# Replacements in a minibinder against an actinomycete copper binding protein

The target was a copper binding protein of the plastocyanin/azurin family from Actinomycetes, possibly a single domain of it.

Target sequence: MTETEYRIALPQTTLAPGAYTFTARNEGNAPHDLLIKGPGVDSARTEILPGGQEGRVTVTLQPGEYELWCSVGNHRANGMETTITVG

Starting minibinder: SYFFAVGLNPKGGLMLFMFGREKNLPFMQPPDASREERDRLIKNFIDELKKVFPEEKHKELLKELEEAMKEAAENPSEAAAEKVLKAFSKLASA

Modelled complex:
């Protein structure tokens, strides 16, 4: 039987606009970063984080969709990405 | 191998992301959600984590994470965000 998309998409909640501080922590061995792009946010990012390190970035979110991803190597292509909805 | 992020709005908005090998698990909670709505969203996220971290082996760590998320949602602060990240770290290392 084919899985329904409803079950997979259920937990998403629309965020209110406002200032958000993102704290990212790398628990792996490969380096990672966190990039955020969307309405009013063009180039927000953490530093590249070696394993065991954390970094912060603060952004002001507007209504719309934002992409979050890792820019290191092929990590985005391998699935290190997500979207959020602000509304 | 996991990369975690916690996003925090000073008015009580909370976001968590786990970037893993097979699954990204976003969690998002708006500011001013009721206590019941927050607890329900957190429970749903923990239930999704059980698919990656089976409860048989991770019961105490999953409970620690759930409690840290509830605290961060109710009393947002950098310290609360760090507790959530630490709980994720323990879970990812177990």
């Amino acid at each position: 039987m084919t899985e329904t998309e409803y079950r997979i998409a259920l937990p998403q909640t629309t965020l209110a606009p406002g200032a958000y501080t993102f704290t990212a922590r790398n628990e792996g061995n490969a380096p990672h970063d966190l990039l955020i792009k969307g309405p009013g946010v063009d180039s927000a990012r953490t530093e590249i984080l070696p394993g065991g390190q954390e970094g912060r970035v603060t952004v002001t979110l507007q209504p719309g969709e934002y992409e979050l991803w890792c820019s290191v190597g092929n990590h985005r292509a391998n699935g290190m990405e997500t979207t959020i909805t602000v509304g | 191998s996991y990369f975690f992020a916690v996003g925090l709005n000073p008015k009580g908005g909370l976001m968590l992301f786990m970037f893993g090998r097979e699954k990204n698990l976003p969690f998002m909670q708006p500011p001013d959600a009721s206590r019941e709505e927050r607890d329900r969203l957190i429970k749903n996220f923990i239930d999704e984590l059980k698919k990656v971290f089976p409860e048989e082996k991770h019961k105490e760590l999953l409970k620690e994470l759930e409690e840290a998320m509830k605290e961060a949602a109710e009393n947002p602060s950098e310290a609360a965000a760090e507790k959530v990240l630490k709980a994720f770290s323990k879970l990812a290392s177990a």

Every structure and outcome described here was predicted by computation, and none was measured.

## 1. p.Pro10Gly

The p.Pro10Gly variant was predicted to bind the target about as well as the starting design, which remained the current lead. Pro10, in a binder loop, only grazed target Ala19, and glycine made no consistent contact. The proline ring apparently contributed little.

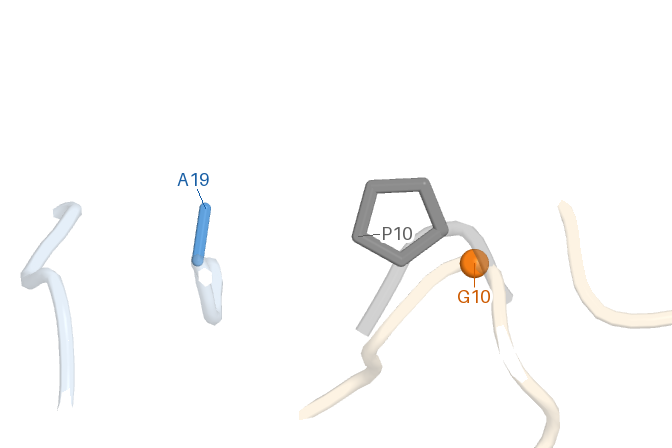
Close-up of p.Pro10Gly with target Ala19, showing the old side chain in gray, the new one in orange and the target in blue. These views use one predicted model apiece and draw its polar contacts as dashes; the text follows the consensus of the predictions, so the two can differ.

## 2. p.Pro26Gly, p.Gln29Leu and p.Leu41Arg

The modelled interface after p.Pro26Gly, p.Gln29Leu and p.Leu41Arg was plausibly far more stable, and this design became the current lead.

In the binder's third strand, Pro26 had brushed target Gln12, whereas glycine lay lightly against target Ala9, Leu10 and Pro11. Binder loop position 29 extended its faint contact from target Leu15 to Thr13 and Thr14. Position 41, in the binder's first helix, added a glancing contact with target Thr13 to one with Pro11. Such light contacts did not explain so large a gain. Removing proline may have relaxed the strand, but no replacement was tested alone.

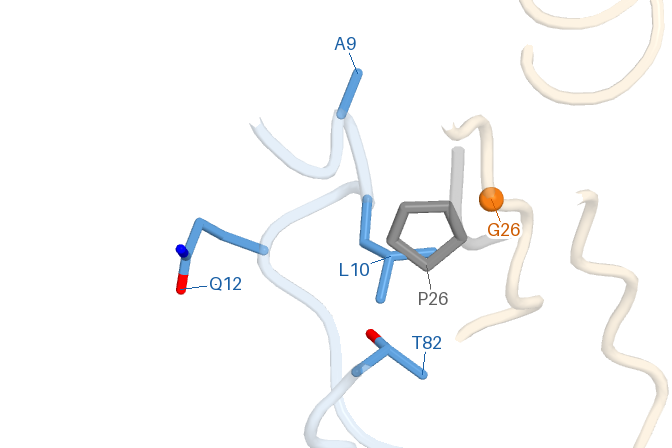
Close-up of p.Pro26Gly with target Ala9, Leu10, Gln12 and Thr82.

## 3. p.Asn24Tyr

Predicted affinity after p.Asn24Tyr was sharply reduced, so the current lead stood. Asn24, in the binder's third strand, had rested on target Ile8 and hydrogen-bonded to the backbone of target Gly79. Tyrosine instead lay against target Arg7 and Thr82, hydrogen-bonding to the latter. Binder Phe4 and Ser89 also lost interactions with target Arg25. The bulky ring probably could not reproduce the fit of the short amide.

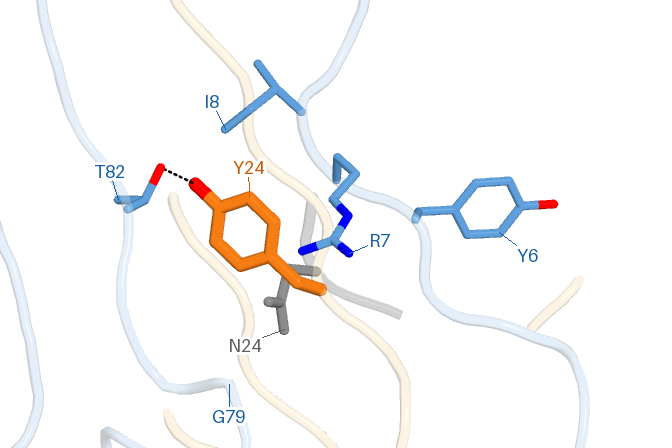
Close-up of p.Asn24Tyr with target Arg7, Ile8, Gly79 and Thr82.

## 4. p.Phe19Tyr

Consider p.Phe19Tyr. It left predicted binding about the same and was not adopted. Phe19, in the binder's second strand, covered target Met80, Glu81 and Thr82. Tyrosine packed against target Ile8, Met80 and Glu81 and added hydrogen bonds to Glu81 and Thr82, while binder Phe17 lost contact with target Phe22. New hydrogen bonds often just replace bonds to water, which may be why these brought no clear benefit.

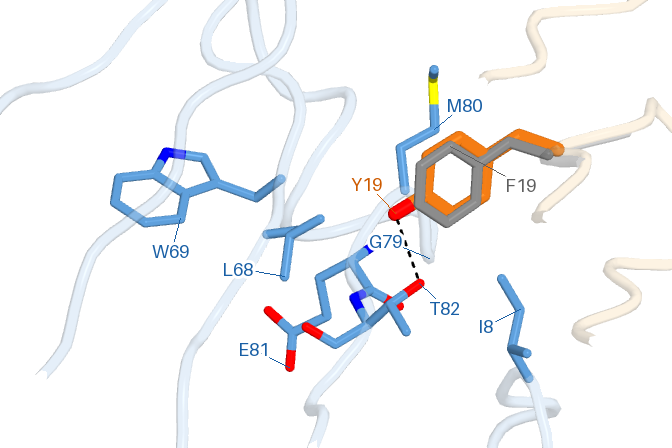
Close-up of p.Phe19Tyr with target Ile8, Met80, Glu81 and Thr82.

## 5. p.Val6Leu, p.Asn9Tyr and p.Met28Thr

Together, p.Val6Leu, p.Asn9Tyr and p.Met28Thr were predicted to be strongly affinity-reducing and were discarded. In the current lead's first strand, Val6 paired backbone to backbone with target Thr23, and Asn9 rested on target Ala19 and Tyr20. Binder Met28, in the third strand, contacted target Thr13, Leu15 and Ile84. The variant could not be placed reliably on the target, so neither its new contacts nor the responsible replacement could be identified.

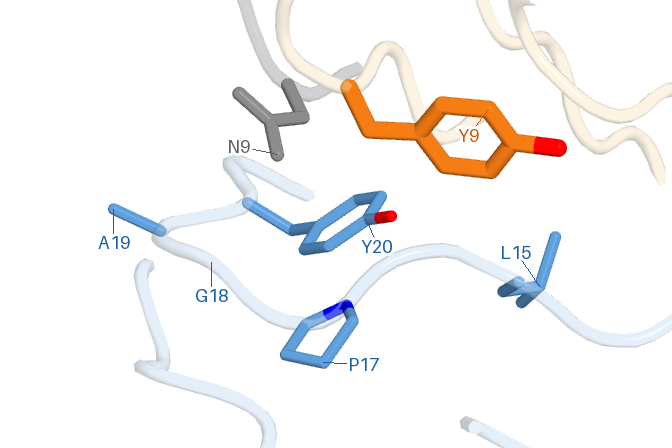
Close-up of p.Asn9Tyr with target Pro17, Gly18, Ala19 and Tyr20.

## 6. p.Phe4Glu, p.Phe19Leu and p.Arg41Met

Combining p.Phe4Glu, p.Phe19Leu and p.Arg41Met weakened predicted binding, and the current lead was kept. Binder Glu4 preserved the backbone pairing with target Arg25 but put a negative charge beside target Glu27, where phenylalanine had packed. Binder Leu19 kept the same partners, and Met41 lost arginine's faint contacts.

Binder Ser1, Tyr2 and Asn9 gained interactions, but Phe3 lost target Arg25, Asn26 and Leu49. Charge repulsion and a looser Phe3 were plausible causes, though neither was isolated.

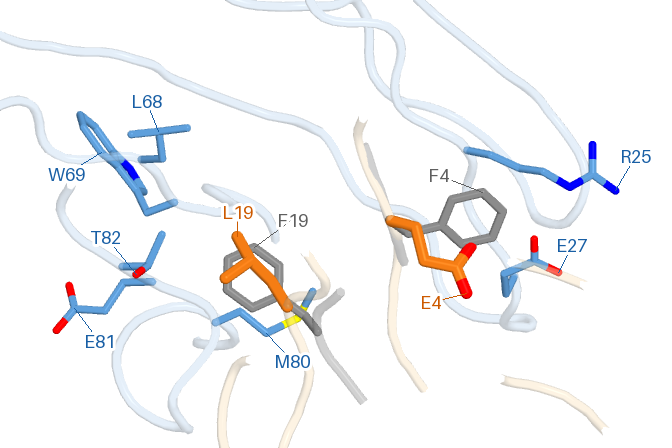
Close-up of p.Phe19Leu and p.Phe4Glu with target Arg25, Glu27, Met80, Glu81 and Thr82.

## 7. p.Pro10Phe

The p.Pro10Phe variant was expected to bind worse and was set aside. The ring found no steady partner in place of proline's light touch on target Ala19. Binder Phe17 also lost target Phe22, and binder Ser89 lost its hydrogen bond to target Arg25. Since glycine had been tolerated, added bulk seemed a likelier problem than the loss of proline.

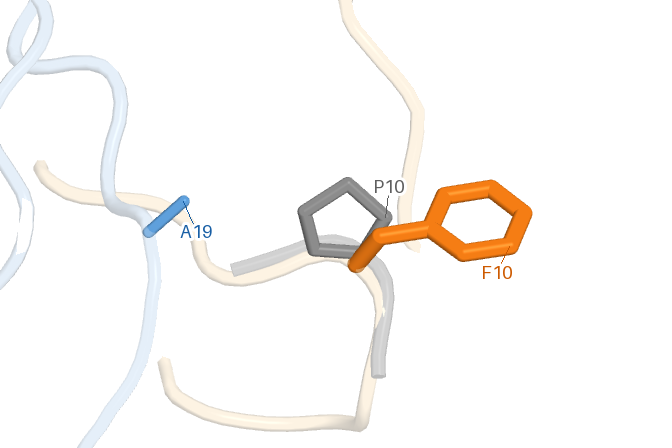
Close-up of p.Pro10Phe with target Ala19.

## 8. p.Leu8Ile

After p.Leu8Ile, the computed interface was plausibly more stable, making this design the current lead. Both residues, in the binder's first strand, formed the same backbone pairing with target Thr21, so contacts did not explain the gain. Isoleucine branches close to the backbone and generally favors strands, which might have helped in this setting.

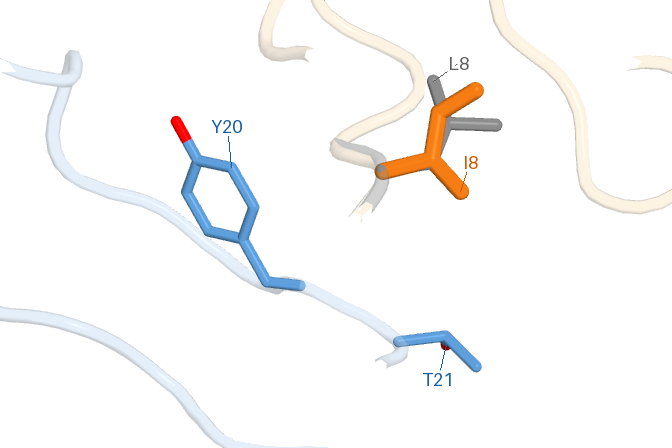
Close-up of p.Leu8Ile with target Tyr20 and Thr21.

## 9. p.Phe3Trp, p.Glu82Asp and p.Leu85Pro

With p.Phe3Trp, p.Glu82Asp and p.Leu85Pro, predicted affinity fell steeply, and the current lead stayed. Binder Phe3 had nestled among target Ala24, Arg25, Asn26, His32, Asp33, Leu34, Leu49 and Met80. Tryptophan kept only Asn26 and His32, suggesting that it was too large for the pocket.

In the binder's third helix, the shorter Asp82 lost glutamate's salt bridge to target Arg56. Pro85 retained target Thr23 but lost Arg25 and Glu54, and proline also tends to break helices. Any of the three could have contributed.

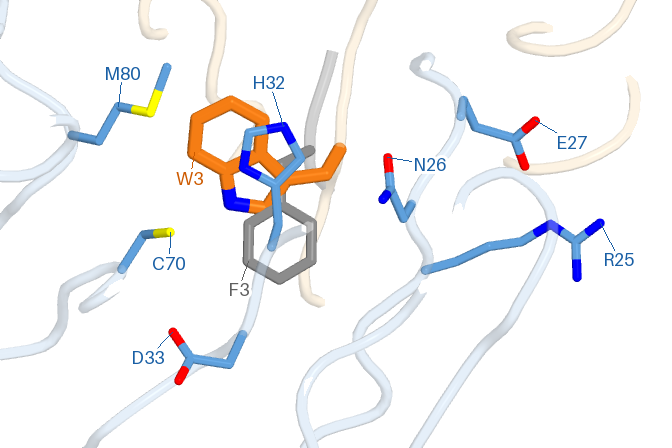
Close-up of p.Phe3Trp with target Arg25, Asn26, His32, Asp33 and Met80.

## 10. p.Ser1Leu

Take p.Ser1Leu. It hurt predicted binding badly and was not kept. At the binder's amino terminus, serine had skimmed target Glu27 and Gly28. Leucine added only a light touch on target Asn29, while binder Asn9 lost target Ala19. These small shifts did not account for the large drop, although a hydrophobic side chain may have suited this polar loop poorly.

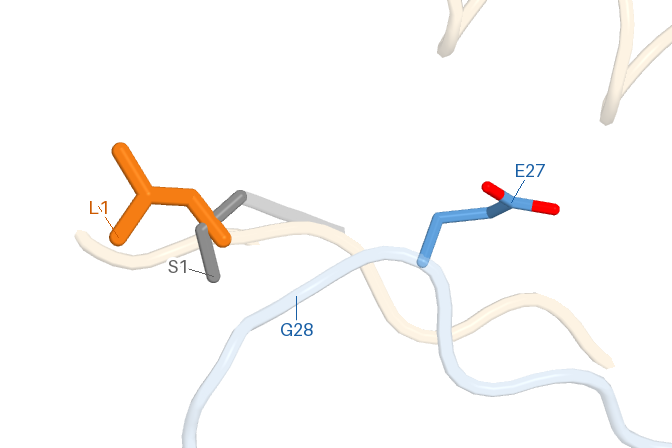
Close-up of p.Ser1Leu with target Glu27 and Gly28.

## 11. p.Ala5Val, p.Pro10Ala and p.Leu25Tyr

The set p.Ala5Val, p.Pro10Ala and p.Leu25Tyr was predicted to be roughly affinity-neutral, leaving the current lead in place. In the binder's first strand, Val5 reached target Phe22 and Leu34 in addition to alanine's partner, Ala24. Binder Ala10 still grazed target Ala19, and position 25 made no steady contact before or after.

Binder Asn9 traded packing on target Ala19 for a hydrogen bond to its backbone, and binder Ala92 lost target Glu27. Gains and losses may have cancelled.

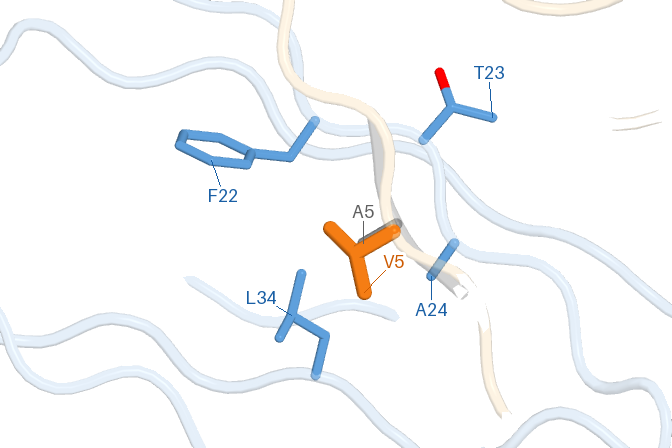
Close-up of p.Ala5Val with target Phe22, Thr23, Ala24 and Leu34.

## 12. p.Ser1Asp, p.Phe3Leu and p.Leu85Phe

Introducing p.Ser1Asp, p.Phe3Leu and p.Leu85Phe weakened predicted binding, so none was carried forward. Binder Asp1 gained hydrogen bonds to target His32 and the backbone of Asn29, and binder Phe85 added target Ala24 to leucine's partners. Binder Leu3, however, retained only target His32 and Met80 from the phenylalanine pocket. An underfilled pocket may have outweighed the gains, although the combined design could not establish this.

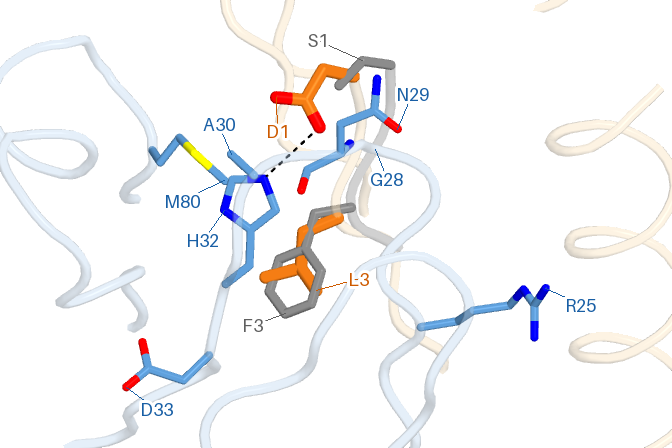
Close-up of p.Phe3Leu and p.Ser1Asp with target Gly28, Asn29, His32 and Met80.

## 13. p.Met28Val, p.Pro30Ser and p.Ser89Glu

The variant carrying p.Met28Val, p.Pro30Ser and p.Ser89Glu was predicted to bind far worse and was dropped. Binder Val28 kept target Leu15 but lost Thr13 and Ile84, probably for lack of methionine's reach. In the following loop, Ser30 only brushed target Thr13, where proline had packed.

In the binder's third helix, Ser89 had hydrogen-bonded to both target Arg25 and Glu27. Glutamate formed a salt bridge with the first but brought a like charge near the second. Each replacement thus had a possible cost.

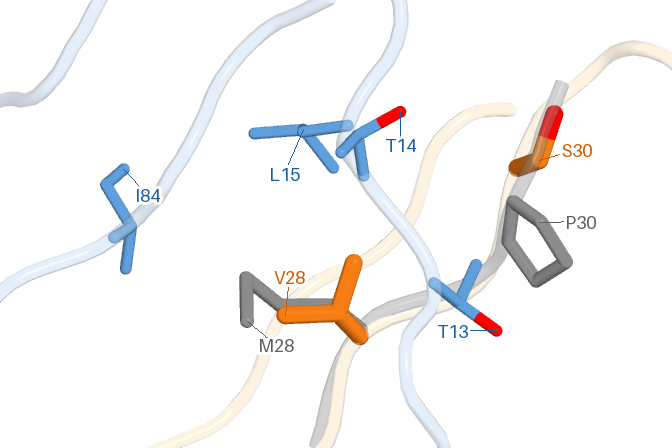
Close-up of p.Met28Val and p.Pro30Ser with target Thr13, Thr14, Leu15 and Ile84.

## 14. p.Gly7Ser, p.Met15Phe and p.Asn24Asp

The modelled interface after p.Gly7Ser, p.Met15Phe and p.Asn24Asp was plausibly much less stable, and the current lead was retained. Binder Ser7, replacing a glycine with only faint contacts, packed on target Phe22 and hydrogen-bonded to the backbone of Thr21. Neighboring Ile8 lost its own backbone pairing with that threonine.

In the binder's second strand, Phe15 added target Leu10 to methionine's partners, Leu15, Phe22 and Ile84. Binder Asp24 lay against target Arg7 and lost the bond to Gly79, consistent with its lack of an amide donor. The lost hydrogen bonds may have mattered more than the added packing.

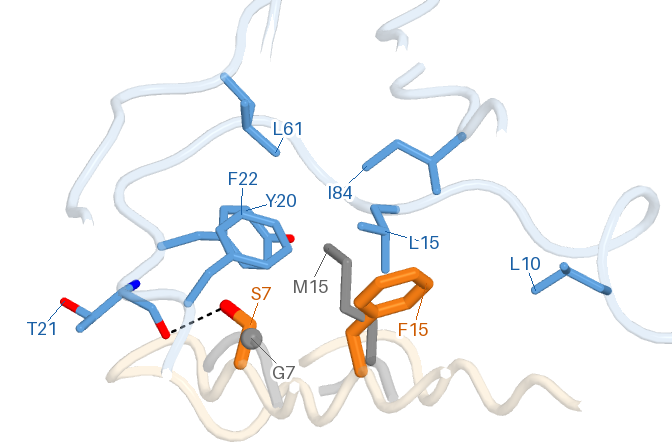
Close-up of p.Met15Phe and p.Gly7Ser with target Leu10, Leu15, Thr21, Phe22 and Ile84.

## 15. p.Met15Ala, p.Arg21Glu and p.Leu85Met

Predicted affinity after p.Met15Ala, p.Arg21Glu and p.Leu85Met improved, and this design became the current lead. Binder Ala15 kept target Leu15 but gave up Phe22 and Ile84. Binder loop position 21 had no steady target contact with either charge. Binder Met85 kept target Thr23 and Arg25 and exchanged Glu54 for Ala24.

Alanine may have relieved crowding, or flexible methionine may have settled better against the target strand. The design did not separate these possibilities.

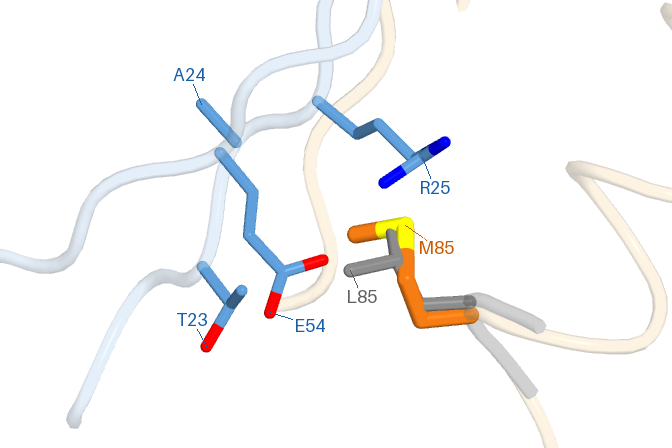
Close-up of p.Leu85Met with target Thr23, Ala24, Arg25 and Glu54.

## 16. p.Ala15Gln, p.Phe17Met and p.Glu37Gly

Now consider p.Ala15Gln, p.Phe17Met and p.Glu37Gly. They greatly impaired predicted binding and were not retained. Binder Gln15 regained target Phe22 and Ile84, but placed a polar amide against these hydrophobic residues. On the same strand, Met17 kept target Leu68 and gained Phe22, while losing the ring's contacts with Thr82 and Ile84.

Binder position 37 had no steady target contact either way, though glycine could have destabilized the first helix. The loss could not be assigned to one replacement.

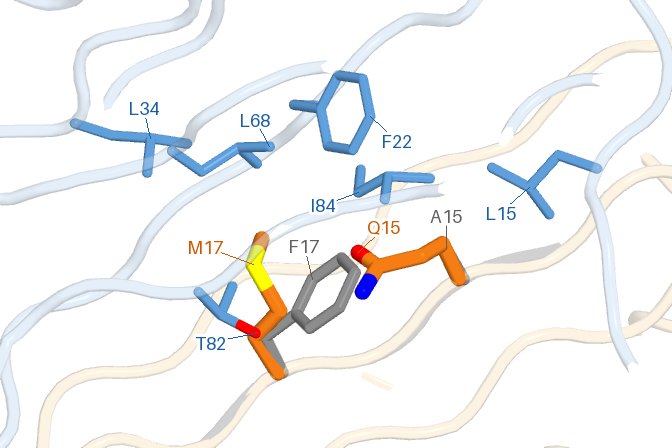
Close-up of p.Phe17Met and p.Ala15Gln with target Leu15, Phe22, Leu68, Thr82 and Ile84.

## 17. p.Ile8Leu

The reversion p.Ile8Leu was predicted to be about affinity-neutral, so the current lead kept isoleucine. Backbone pairing with target Thr21 persisted. The earlier advantage of isoleucine may therefore have depended on the surrounding sequence, or been less robust than it first appeared.

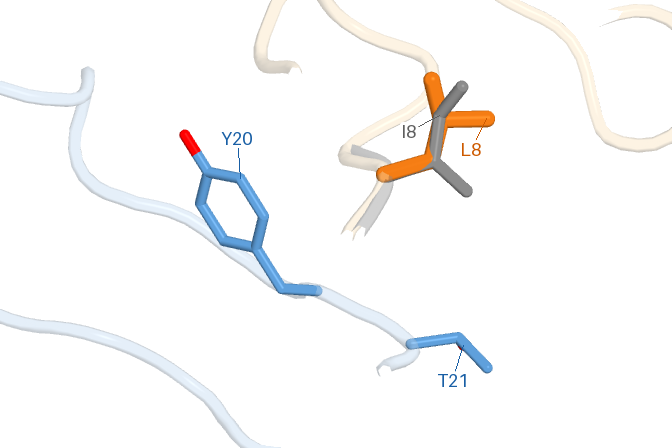
Close-up of p.Ile8Leu with target Tyr20 and Thr21.

## The best design and what the target favors

Design 15 was the best overall, with a confidently modelled interface and far better predicted binding than the start. It carried p.Leu8Ile, p.Met15Ala, p.Arg21Glu, p.Pro26Gly, p.Gln29Leu, p.Leu41Arg and p.Leu85Met.

Final sequence: SYFFAVGINPKGGLALFMFGEEKNLGFMLPPDASREERDRRIKNFIDELKKVFPEEKHKELLKELEEAMKEAAENPSEAAAEKVMKAFSKLASA

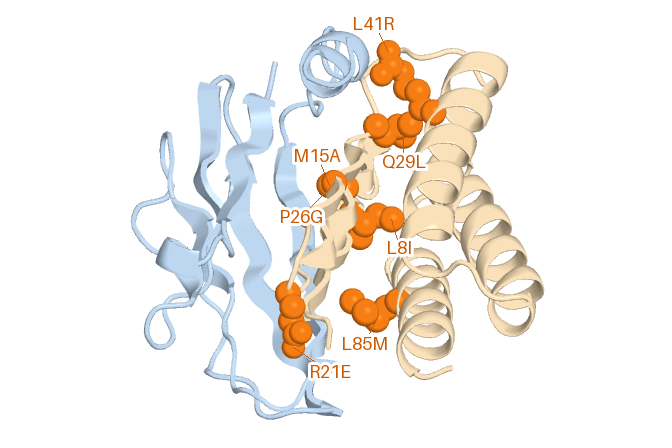
The final complex, with the target in pale blue, the binder in pale orange and side chains that differ from the start as orange spheres.

The predictions favored a binder that paired along a target strand, with binder Tyr2, Phe4, Val6 and Ile8 making backbone hydrogen bonds from target Gly28 back to Thr21. Binder Phe3 filled the pocket around target His32, Leu34 and Met80 more fully than tryptophan or leucine did.

Beside this strand, they favored hydrophobic cover: binder Phe17 on target Leu68, Thr82 and Ile84, phenylalanine or tyrosine at binder position 19, and the long Met28 across target Thr13, Leu15 and Ile84. Binder Asn24 supplied a compact donor for target Gly79. The third helix offered Met85 to the target strand, Glu78 and Glu82 to target Arg56, and a neutral Ser89 between target Arg25 and Glu27. Small residues at binder positions 15 and 26 accompanied gains, though only in combined designs.

The clearest replacements to avoid, each predicted to weaken binding on its own, were leucine at binder position 1, phenylalanine at 10 and tyrosine at 24. Combined designs also argued against acidic residues near target Glu27, shorter side chains at binder position 28 and disruption of the backbone pairing. Overall, the predictions favored preserving these fits over simply adding contacts.